# Designing a minibinder against an archaeal acetyltransferase

How does a small protein grip an exposed β-strand? The strand's backbone offers hydrogen bonds, but water competes for them, so a partner generally needs to fit the surrounding side chains as well. That is the problem posed here by ribosomal protein S18-alanine N-acetyltransferase from Euryarchaeota.

Target sequence: MIDGDIVIRRAKKADVCEIAVIENQVFKDPWGESGFVDALFYYPGTFFVAEKNGHIVGFVTAGIEDTGSCVYGHIMNLAVIPECRNSGIGAKLLQRIEYECLVMGVDGVSLEVRVSNIDAQNFYLNRNYSQVFVIGNYYKDGEDAILMMKWFEQDD

Starting binder, 78 residues: MKLTEEQAEKVKEKLGEWLKEKHGITEPIQGVKADFSEVNGEIEFFLEVAPDSPISLPELVRIFKEFMKEAKKLAREL

Co-folded model of the target and the binder:
Amino acid sequence: MIDGDIVIRRAKKADVCEIAVIENQVFKDPWGESGFVDALFYYPGTFFVAEKNGHIVGFVTAGIEDTGSCVYGHIMNLAVIPECRNSGIGAKLLQRIEYECLVMGVDGVSLEVRVSNIDAQNFYLNRNYSQVFVIGNYYKDGEDAILMMKWFEQDD
Amino acid sequence: MKLTEEQAEKVKEKLGEWLKEKHGITEPIQGVKADFSEVNGEIEFFLEVAPDSPISLPELVRIFKEFMKEAKKLAREL
């Protein structure tokens, strides 16, 4: 039995099909393949996959938002296949995005979670994210979102 | 923040006034209001955003940074 190591690496175009399959398993309103192709084109530096035994088991996509007064990373998708849930892969993907955002000198990282997804909310709360907004009817099925953020090195 | 619910309600009211005066934001027109919840024994302030709010998420993030500074200032002034 080989002790399987998780490799976090930049996503490539060849990964898109596998990524789209995972996206469809995890999210109610999944992106199509074209969304991931666009993410590779616009945000290749903040699109990572987790690979185990030659297979993609998770991924994260993020973009960069510039408000004029602050700049932050926006995680658009973070997913791990159900069989690998609770193995630390989600945390590794999140840490990689946070590292890349920190190296870019941006002010923090944001994401949205469904108000019904308590497990995801706790996952981010345990990693120093805080609730910033409650956004009504954010998802296509009418569910509200919680926008959560982690700010880097903010002293008031 | 370590606040009582009564203190949090007072700060929330003042944050609503601040949103109107500083940014021209009111719930009836812009669909944004201040609120709070208790997380791990502490009060956290946040913004509630209506589905049809005309204000973009990046703009709300910009406003939120000032909002949090104001919330801390108001809490200290209690």
């Amino acid at each position: 039995m080989i002790d399987g190591d998780i490799v976090i690496r930049r996503a490539k175009k060849a990964d898109v099909c596998e990524i789209a399959v995972i996206e469809n398993q995890v999210f109610k309103d999944p992106w199509g393949e074209s969304g991931f192709v666009d993410a590779l084109f616009y945000y290749p530096g903040t699109f990572f996959v987790a690979e185990k035994n030659g297979h993609i088991v998770g991924f994260v996509t993020a973009g960069i938002e510039d408000t004029g007064s602050c700049v932050y990373g926006h995680i658009m998708n973070l997913a791990v296949i159900p069989e690998c849930r609770n193995s630390g892969i989600g945390a590794k993907l999140l840490q990689r995005i946070e590292y890349e955002c920190l190296v870019m000198g941006v002010d923090g990282v944001s994401l949205e979670v469904r108000v019904s997804n308590i497990d995801a909310q706790n996952f981010y709360l345990n990693r120093n994210y805080s609730q910033v907004f409650v956004i009504g009817n954010y998802y296509k099925d009418g569910e509200d979102a919680i926008l959560m953020m982690k700010w880097f090195e903010q002293d008031d | 923040m370590k606040l009582t619910e009564e203190q949090a309600e007072k700060v929330k009211e003042k944050l609503g006034e601040w949103l109107k005066e500083k940014h021209g934001i009111t719930e009836p027109i812009q669909g944004v209001k201040a609120d709070f919840s208790e997380v791990n024994g502490e009060i956290e302030f946040f913004l509630e955003v209506a589905p049809d709010s005309p204000i973009s998420l990046p703009e709300l993030v910009r406003i939120f940074k000032e909002f949090m500074k104001e919330a801390k200032k108001l809490a200290r002034e209690l």

The binder lays its second strand along target residues Gln131 to Gly136 and rests its second helix alongside. All structures and binding outcomes here are computed, with nothing measured. Each mutant carries one substitution made in the baseline, the best design so far.

## 1. E48P

Binder Glu48, in the second strand, only grazes target Val134. Does E48P make the binder stick better?

Prediction: No, it makes binding worse. The model cannot place the mutant reliably. Proline lacks an amide hydrogen and restricts the backbone, so it may distort the strand between two residues that hydrogen-bond to the target.

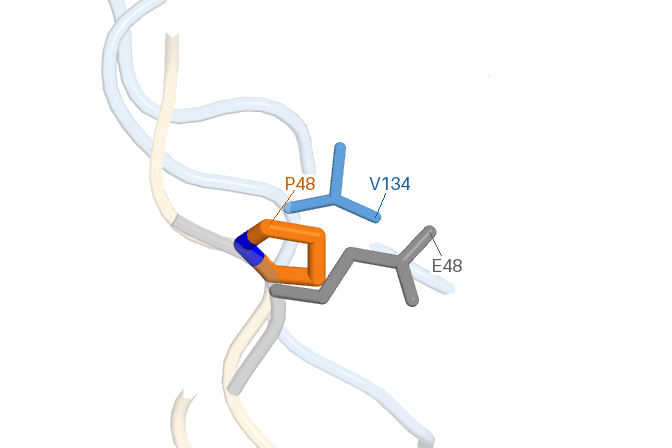
E48P beside target Val134, with the old side chain gray, the new one orange and target residues blue. Throughout, dashed lines are the polar contacts of just the one model drawn; only those that persist from model to model count as bonds in the text.

## 2. F64Y

Binder Phe64, in the second helix, lies against target Val132 and Phe133. With F64Y, is binding tightened or loosened?

Prediction: Loosened, by the look of it. No dependable binding arrangement emerges. The added hydroxyl may be hard to accommodate on this nonpolar patch.

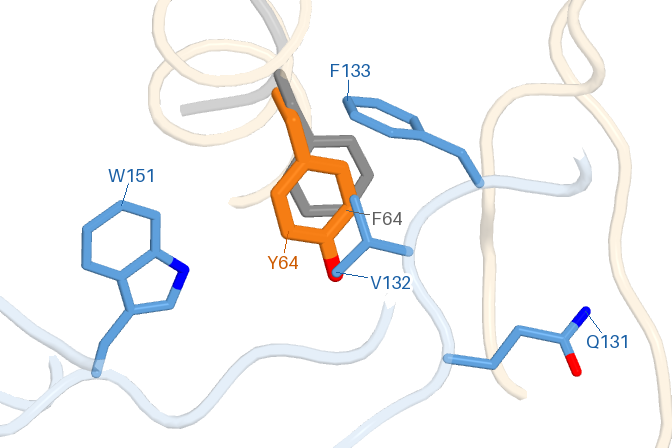
F64Y with target Gln131, Val132, Phe133 and Trp151.

## 3. V61A

The binder's helical Val61 nestles among target Tyr72, Phe133, Met149 and Trp151. What does V61A bring for binding?

Prediction: Decline. The mutant's placement is uncertain. Alanine is probably too small to fill this hydrophobic hollow.

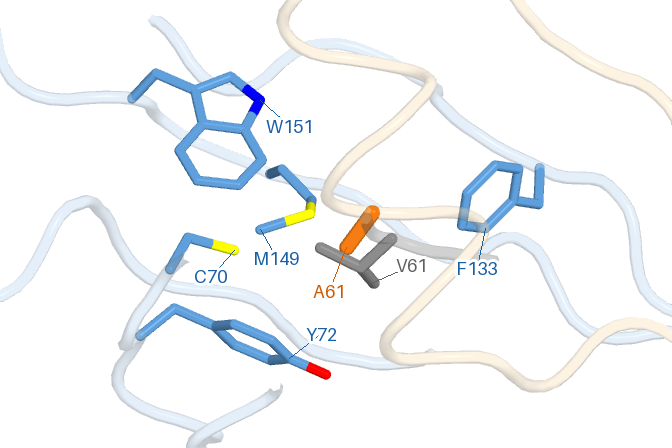
V61A with target Tyr72, Phe133, Met149 and Trp151.

## 4. V49I

Binder Val49 touches target Phe133 and Ile135, while its backbone hydrogen-bonds to target Val134 and Gly136. How does V49I compare with the baseline?

Prediction: It probably outperforms the baseline by a wide margin, and V49I is carried forward. Isoleucine keeps the same partners. It retains the β-branching that suits a strand, and its extra carbon plausibly fills the space more snugly.

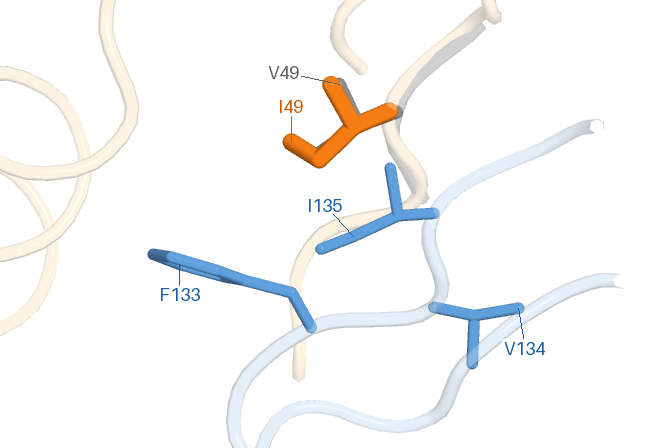
V49I with target Phe133, Val134 and Ile135.

## 5. P51G

Binder Pro51, in the loop after the strand, rests on target Gly136 and Asn137. Is P51G an improvement or a regression?

Prediction: A large regression. The model finds no convincing way to dock it. Glycine removes the ring's contact surface and may let the end of the strand fray.

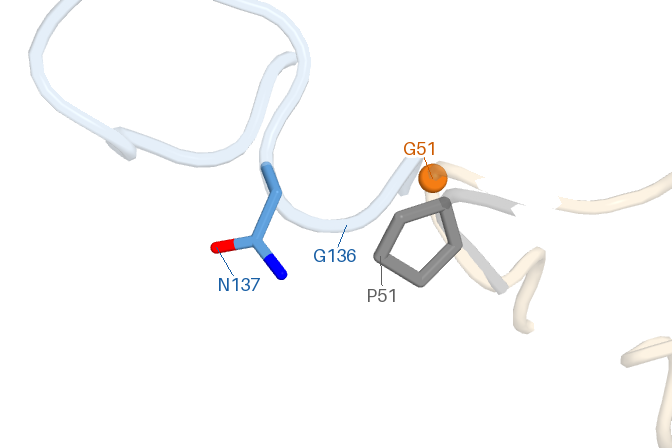
P51G with target Gly136 and Asn137.

## 6. L57T

The binder's helical Leu57 contacts target Phe133 and Ile135. Is binding worse or better with L57T?

Prediction: Neither; it is about unchanged, and the baseline stays. Threonine merely brushes target Tyr72 and Leu147. Meanwhile binder Val39 reaches target Asn126 and binder Pro58 meets target Glu65, which may offset the lost packing.

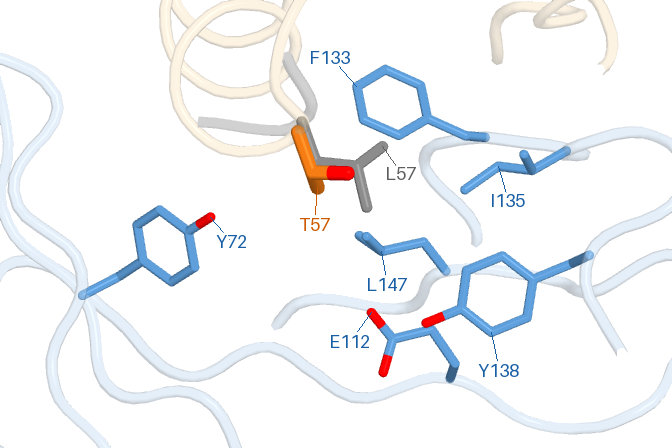
L57T with target Tyr72, Phe133, Ile135 and Leu147.

## 7. L47R

Binder Leu47 pairs its backbone with target Val132 and Val134 and sets its side chain against target Phe133. Would L47R help the binder hold on?

Prediction: No, binding becomes much worse. The complex cannot be modelled with confidence. A charged group would probably be poorly solvated in this hydrophobic spot.

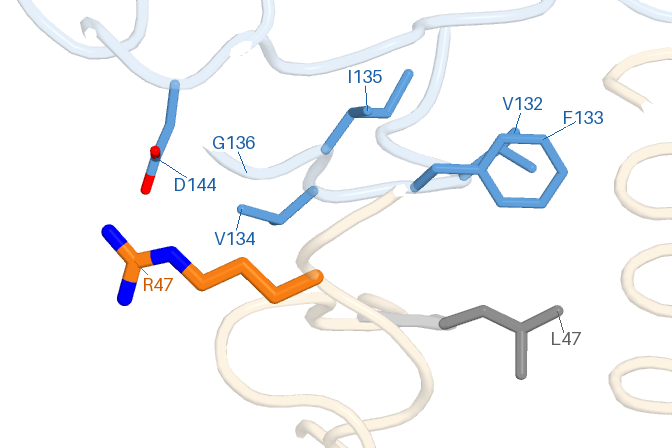
L47R laid onto the earlier design's pose, with target Val132, Phe133 and Val134.

## 8. L47E

The same binder leucine, next to target Phe133, now becomes glutamate. Does L47E tighten or loosen binding?

Prediction: Greatly loosened, it seems. Again there is no trustworthy pose. Both signs of charge fare badly, suggesting that the cost lies in burying a charge beside the target's ring.

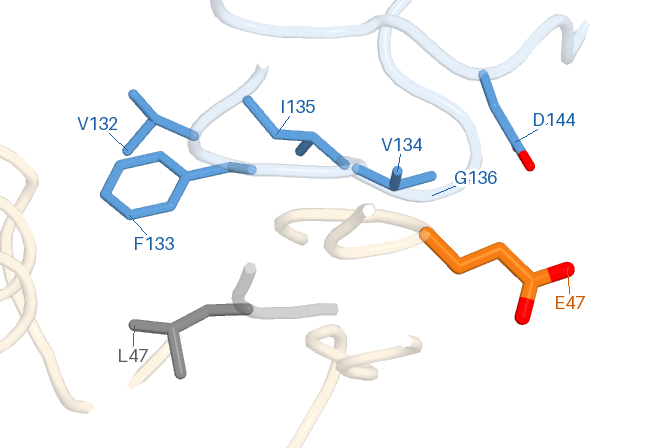
L47E laid onto the earlier design's pose, with target Val132, Phe133 and Val134.

## 9. R76K

Binder Arg76, near the end of the second helix, has no lasting contact with the target. What verdict sums up R76K's effect on binding?

Prediction: Improvement. R76K joins V49I in the baseline. Lysine also stays clear of the target, while binder Pro58 picks up target Glu65 and binder Leu57 leaves target Phe133. These distant shifts do not clearly explain the gain.

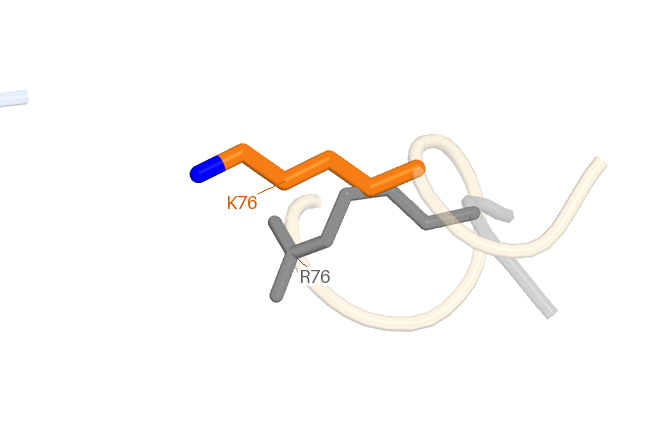
R76K, with no target residue close enough to be drawn.

## 10. F64I

Binder Phe64 covers target Val132 and Phe133. How does F64I measure up against the baseline?

Prediction: It probably falls far short. Its position on the target is unresolved. Isoleucine is hydrophobic, but it lacks the flat ring and is less at home in a helix, so shape seems to matter here.

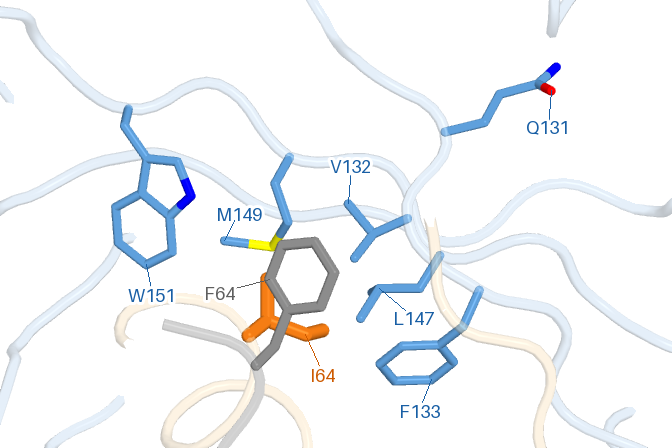
F64I with target Val132, Phe133, Met149 and Trp151.

## 11. F45I

Binder Phe45, in the strand, makes only glancing contact with target Gln131. Is F45I a step forward or back for binding?

Prediction: A large step back. Isoleucine still skims target Gln131. Binder Glu44 gains a hydrogen bond to that residue's backbone, binder Leu57 regains target Phe133, and binder Pro58 loses target Glu65. These contacts hardly account for the drop; the ring may support the binder's own fold.

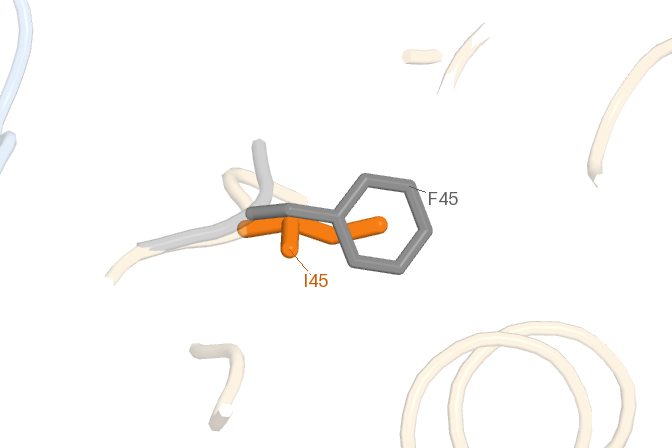
F45I, with no target residue near enough to show.

## 12. A50M

The binder's loop residue Ala50 lightly brushes target Ile135. Does A50M leave binding worse or better?

Prediction: Worse. Methionine finds no consistent partner, so its length apparently buys nothing. Binder Leu57 trades target Leu147 for Phe133, binder Val61 reaches target Thr67, and binder Pro58 leaves target Glu65, with no obvious cause of the decline among these changes.

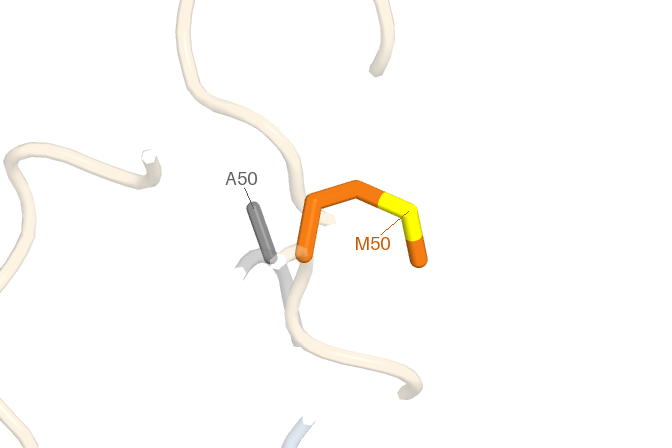
A50M, with no target residue within drawing range.

## 13. L47W

Binder Leu47 sits against target Phe133, its backbone bonded to target Val132 and Val134. Does the binder stick better with L47W?

Prediction: Yes, much better, and L47W enters the baseline. Tryptophan keeps those contacts, and its broad, uncharged ring probably covers target Phe133 more fully.

The helix also resettles: binder Leu57 returns to target Phe133, binder Arg62 meets target Cys70, and binder Lys65 forms a salt bridge with target Asp107. Binder Val39, Leu57 and Pro58 give up target Leu125, Leu147 and Glu65, respectively.

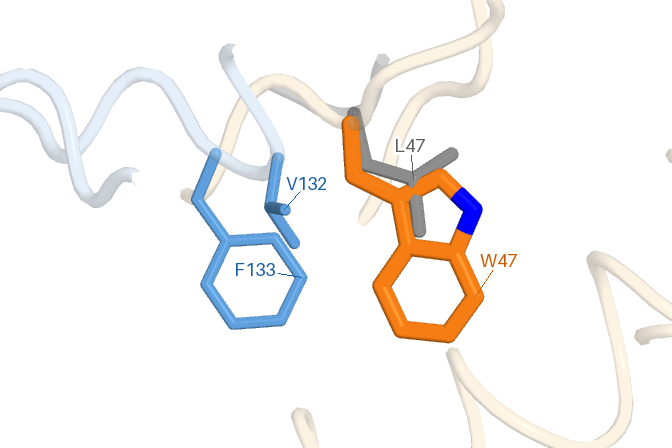
L47W with target Val132 and Phe133.

## 14. F64L

Binder Phe64 still lies on target Val132 and Phe133. Is the grip tighter or looser with F64L?

Prediction: Much looser, by all appearances. Leucine keeps both partners and even reaches target Trp151, so a wider reach need not mean a better fit. It suits helices well, which points to the missing ring as the problem. Taken with the tyrosine and isoleucine mutants, this suggests a preference for a plain phenyl group.

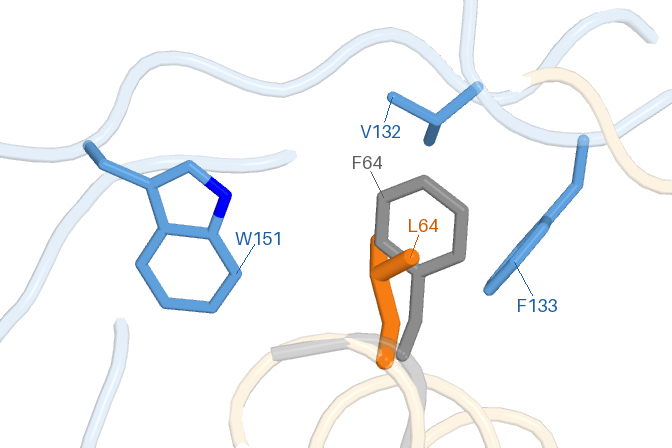
F64L with target Val132, Phe133 and Trp151.

## 15. L60F

The binder's helical Leu60 leans on target Phe133. In brief, what is the binding consequence of L60F?

Prediction: Steep decline. The model settles on no reliable complex. A rigid ring may crowd the other binder side chains gathered around target Phe133.

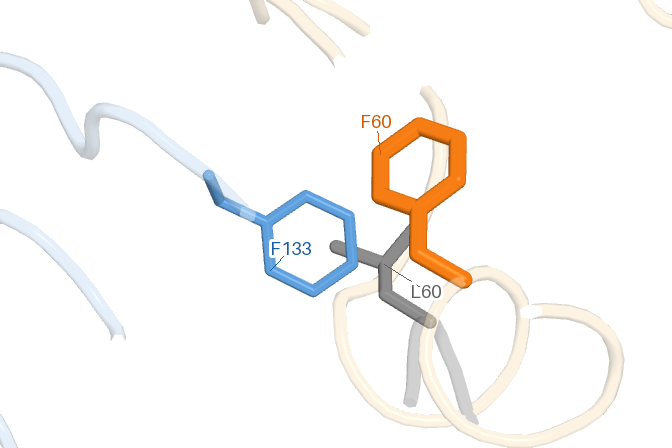
L60F with target Phe133.

## 16. K65R

Binder Lys65 runs along target Cys70 and Trp151 and forms a salt bridge with target Asp107. Where does K65R stand relative to the baseline?

Prediction: It probably matches the baseline, and lysine stays. Arginine touches the same residues, though without the salt bridge, and binder Arg62 shifts from target Cys70 to Ser69. Either long, positive side chain seems to serve.

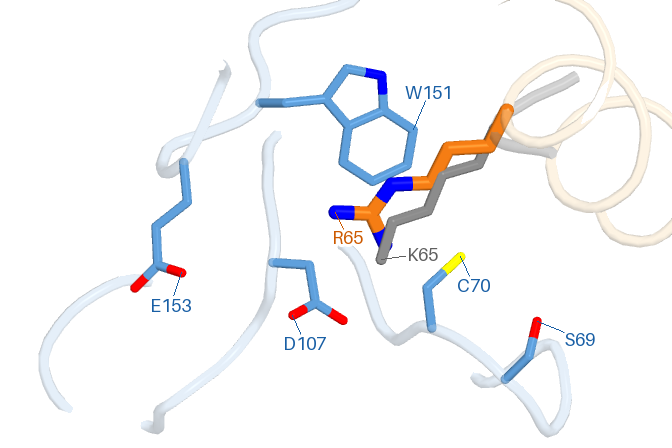
K65R with target Ser69, Cys70, Asp107 and Trp151.

## 17. L60Y

Binder Leu60, in contact with target Phe133, now becomes tyrosine. Is L60Y an improvement or a regression in binding?

Prediction: A severe regression. The docking is again uncertain. Since phenylalanine fares similarly, the ring's bulk is a likelier cause than the hydroxyl.

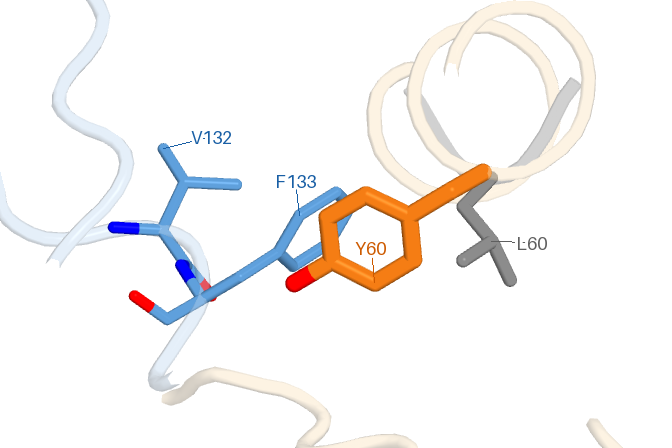
L60Y laid onto the earlier design's pose, with target Val132 and Phe133.

## 18. F46T

Binder Phe46, in the strand, spreads across target Gln131, Val132 and Val134. Is binding better or worse with F46T?

Prediction: Worse. Threonine hydrogen-bonds to the backbone of target Gln131 and touches target Val132 and Phe133, but loses target Val134. The new bond apparently cannot replace the ring's nonpolar coverage.

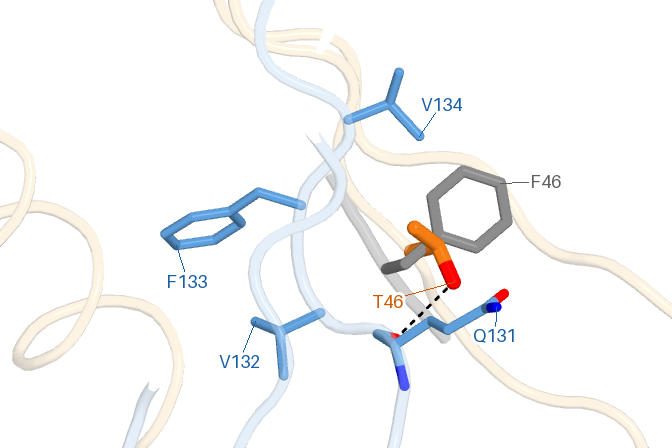
F46T with target Gln131, Val132, Phe133 and Val134.

## 19. K72F

Binder Lys72 touches target Asp156 in the starting design but has no stable partner in the baseline. Does K72F strengthen binding?

Prediction: No, it weakens binding greatly. Phenylalanine finds no lasting partner either, although binder Met68 now meets target Trp151. The contacts leave the loss unexplained; an exposed hydrophobic ring may be unfavorable on this part of the helix.

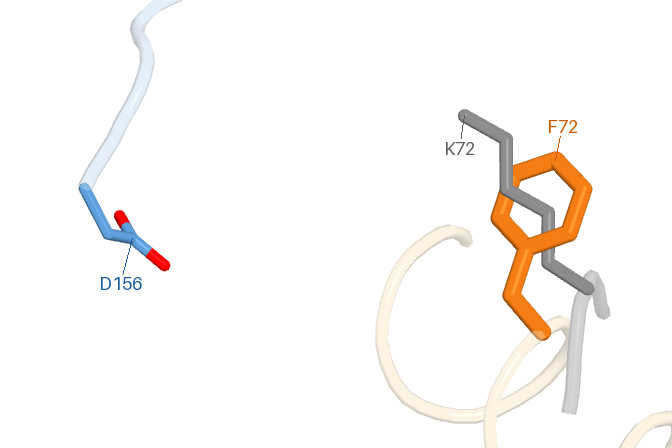
K72F with target Asp156.

## What this target wants from a binder

The best design combines L47W, V49I and R76K. It is predicted to bind far better than the starting binder, with a confidently modelled interface.

Final sequence: MKLTEEQAEKVKEKLGEWLKEKHGITEPIQGVKADFSEVNGEIEFFWEIAPDSPISLPELVRIFKEFMKEAKKLAKEL

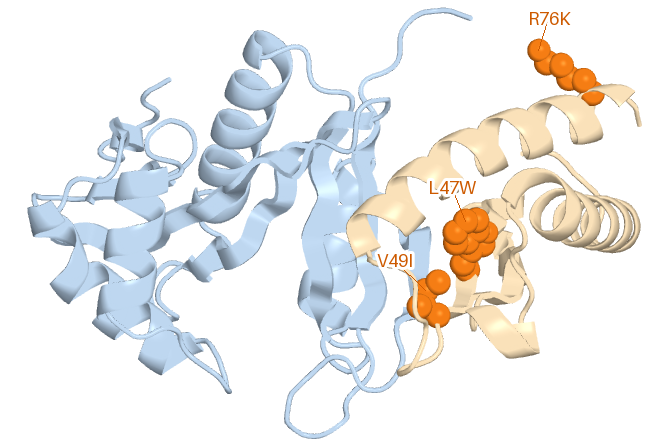
The whole final complex, with the target pale blue, the binder pale orange and the side chains that differ from the start as orange spheres.

The predictions favor a binder strand that pairs with the backbone of target Val132, Val134 and Gly136, together with close hydrophobic packing around target Phe133. The largest predicted gains come from enlarging strand residues that face this ring, to tryptophan at binder position 47 and isoleucine at 49. Binder Phe46 covers the neighboring target valines, and binder Pro51 closes off the strand.

On the binder's helix, the predictions favor leucine at 60, valine over alanine at 61 and phenylalanine at 64. Position 65 accepts lysine or arginine near target Asp107, and 57 tolerates threonine. Binder Phe45, Ala50, Lys72 and Lys76 are preferred over the alternatives tried, for reasons their contacts do not reveal.

The predictions argue against charge at binder position 47, proline at 48, glycine at 51, aromatic rings at 60, and trading the phenylalanines at 46 and 64 for smaller or more polar side chains.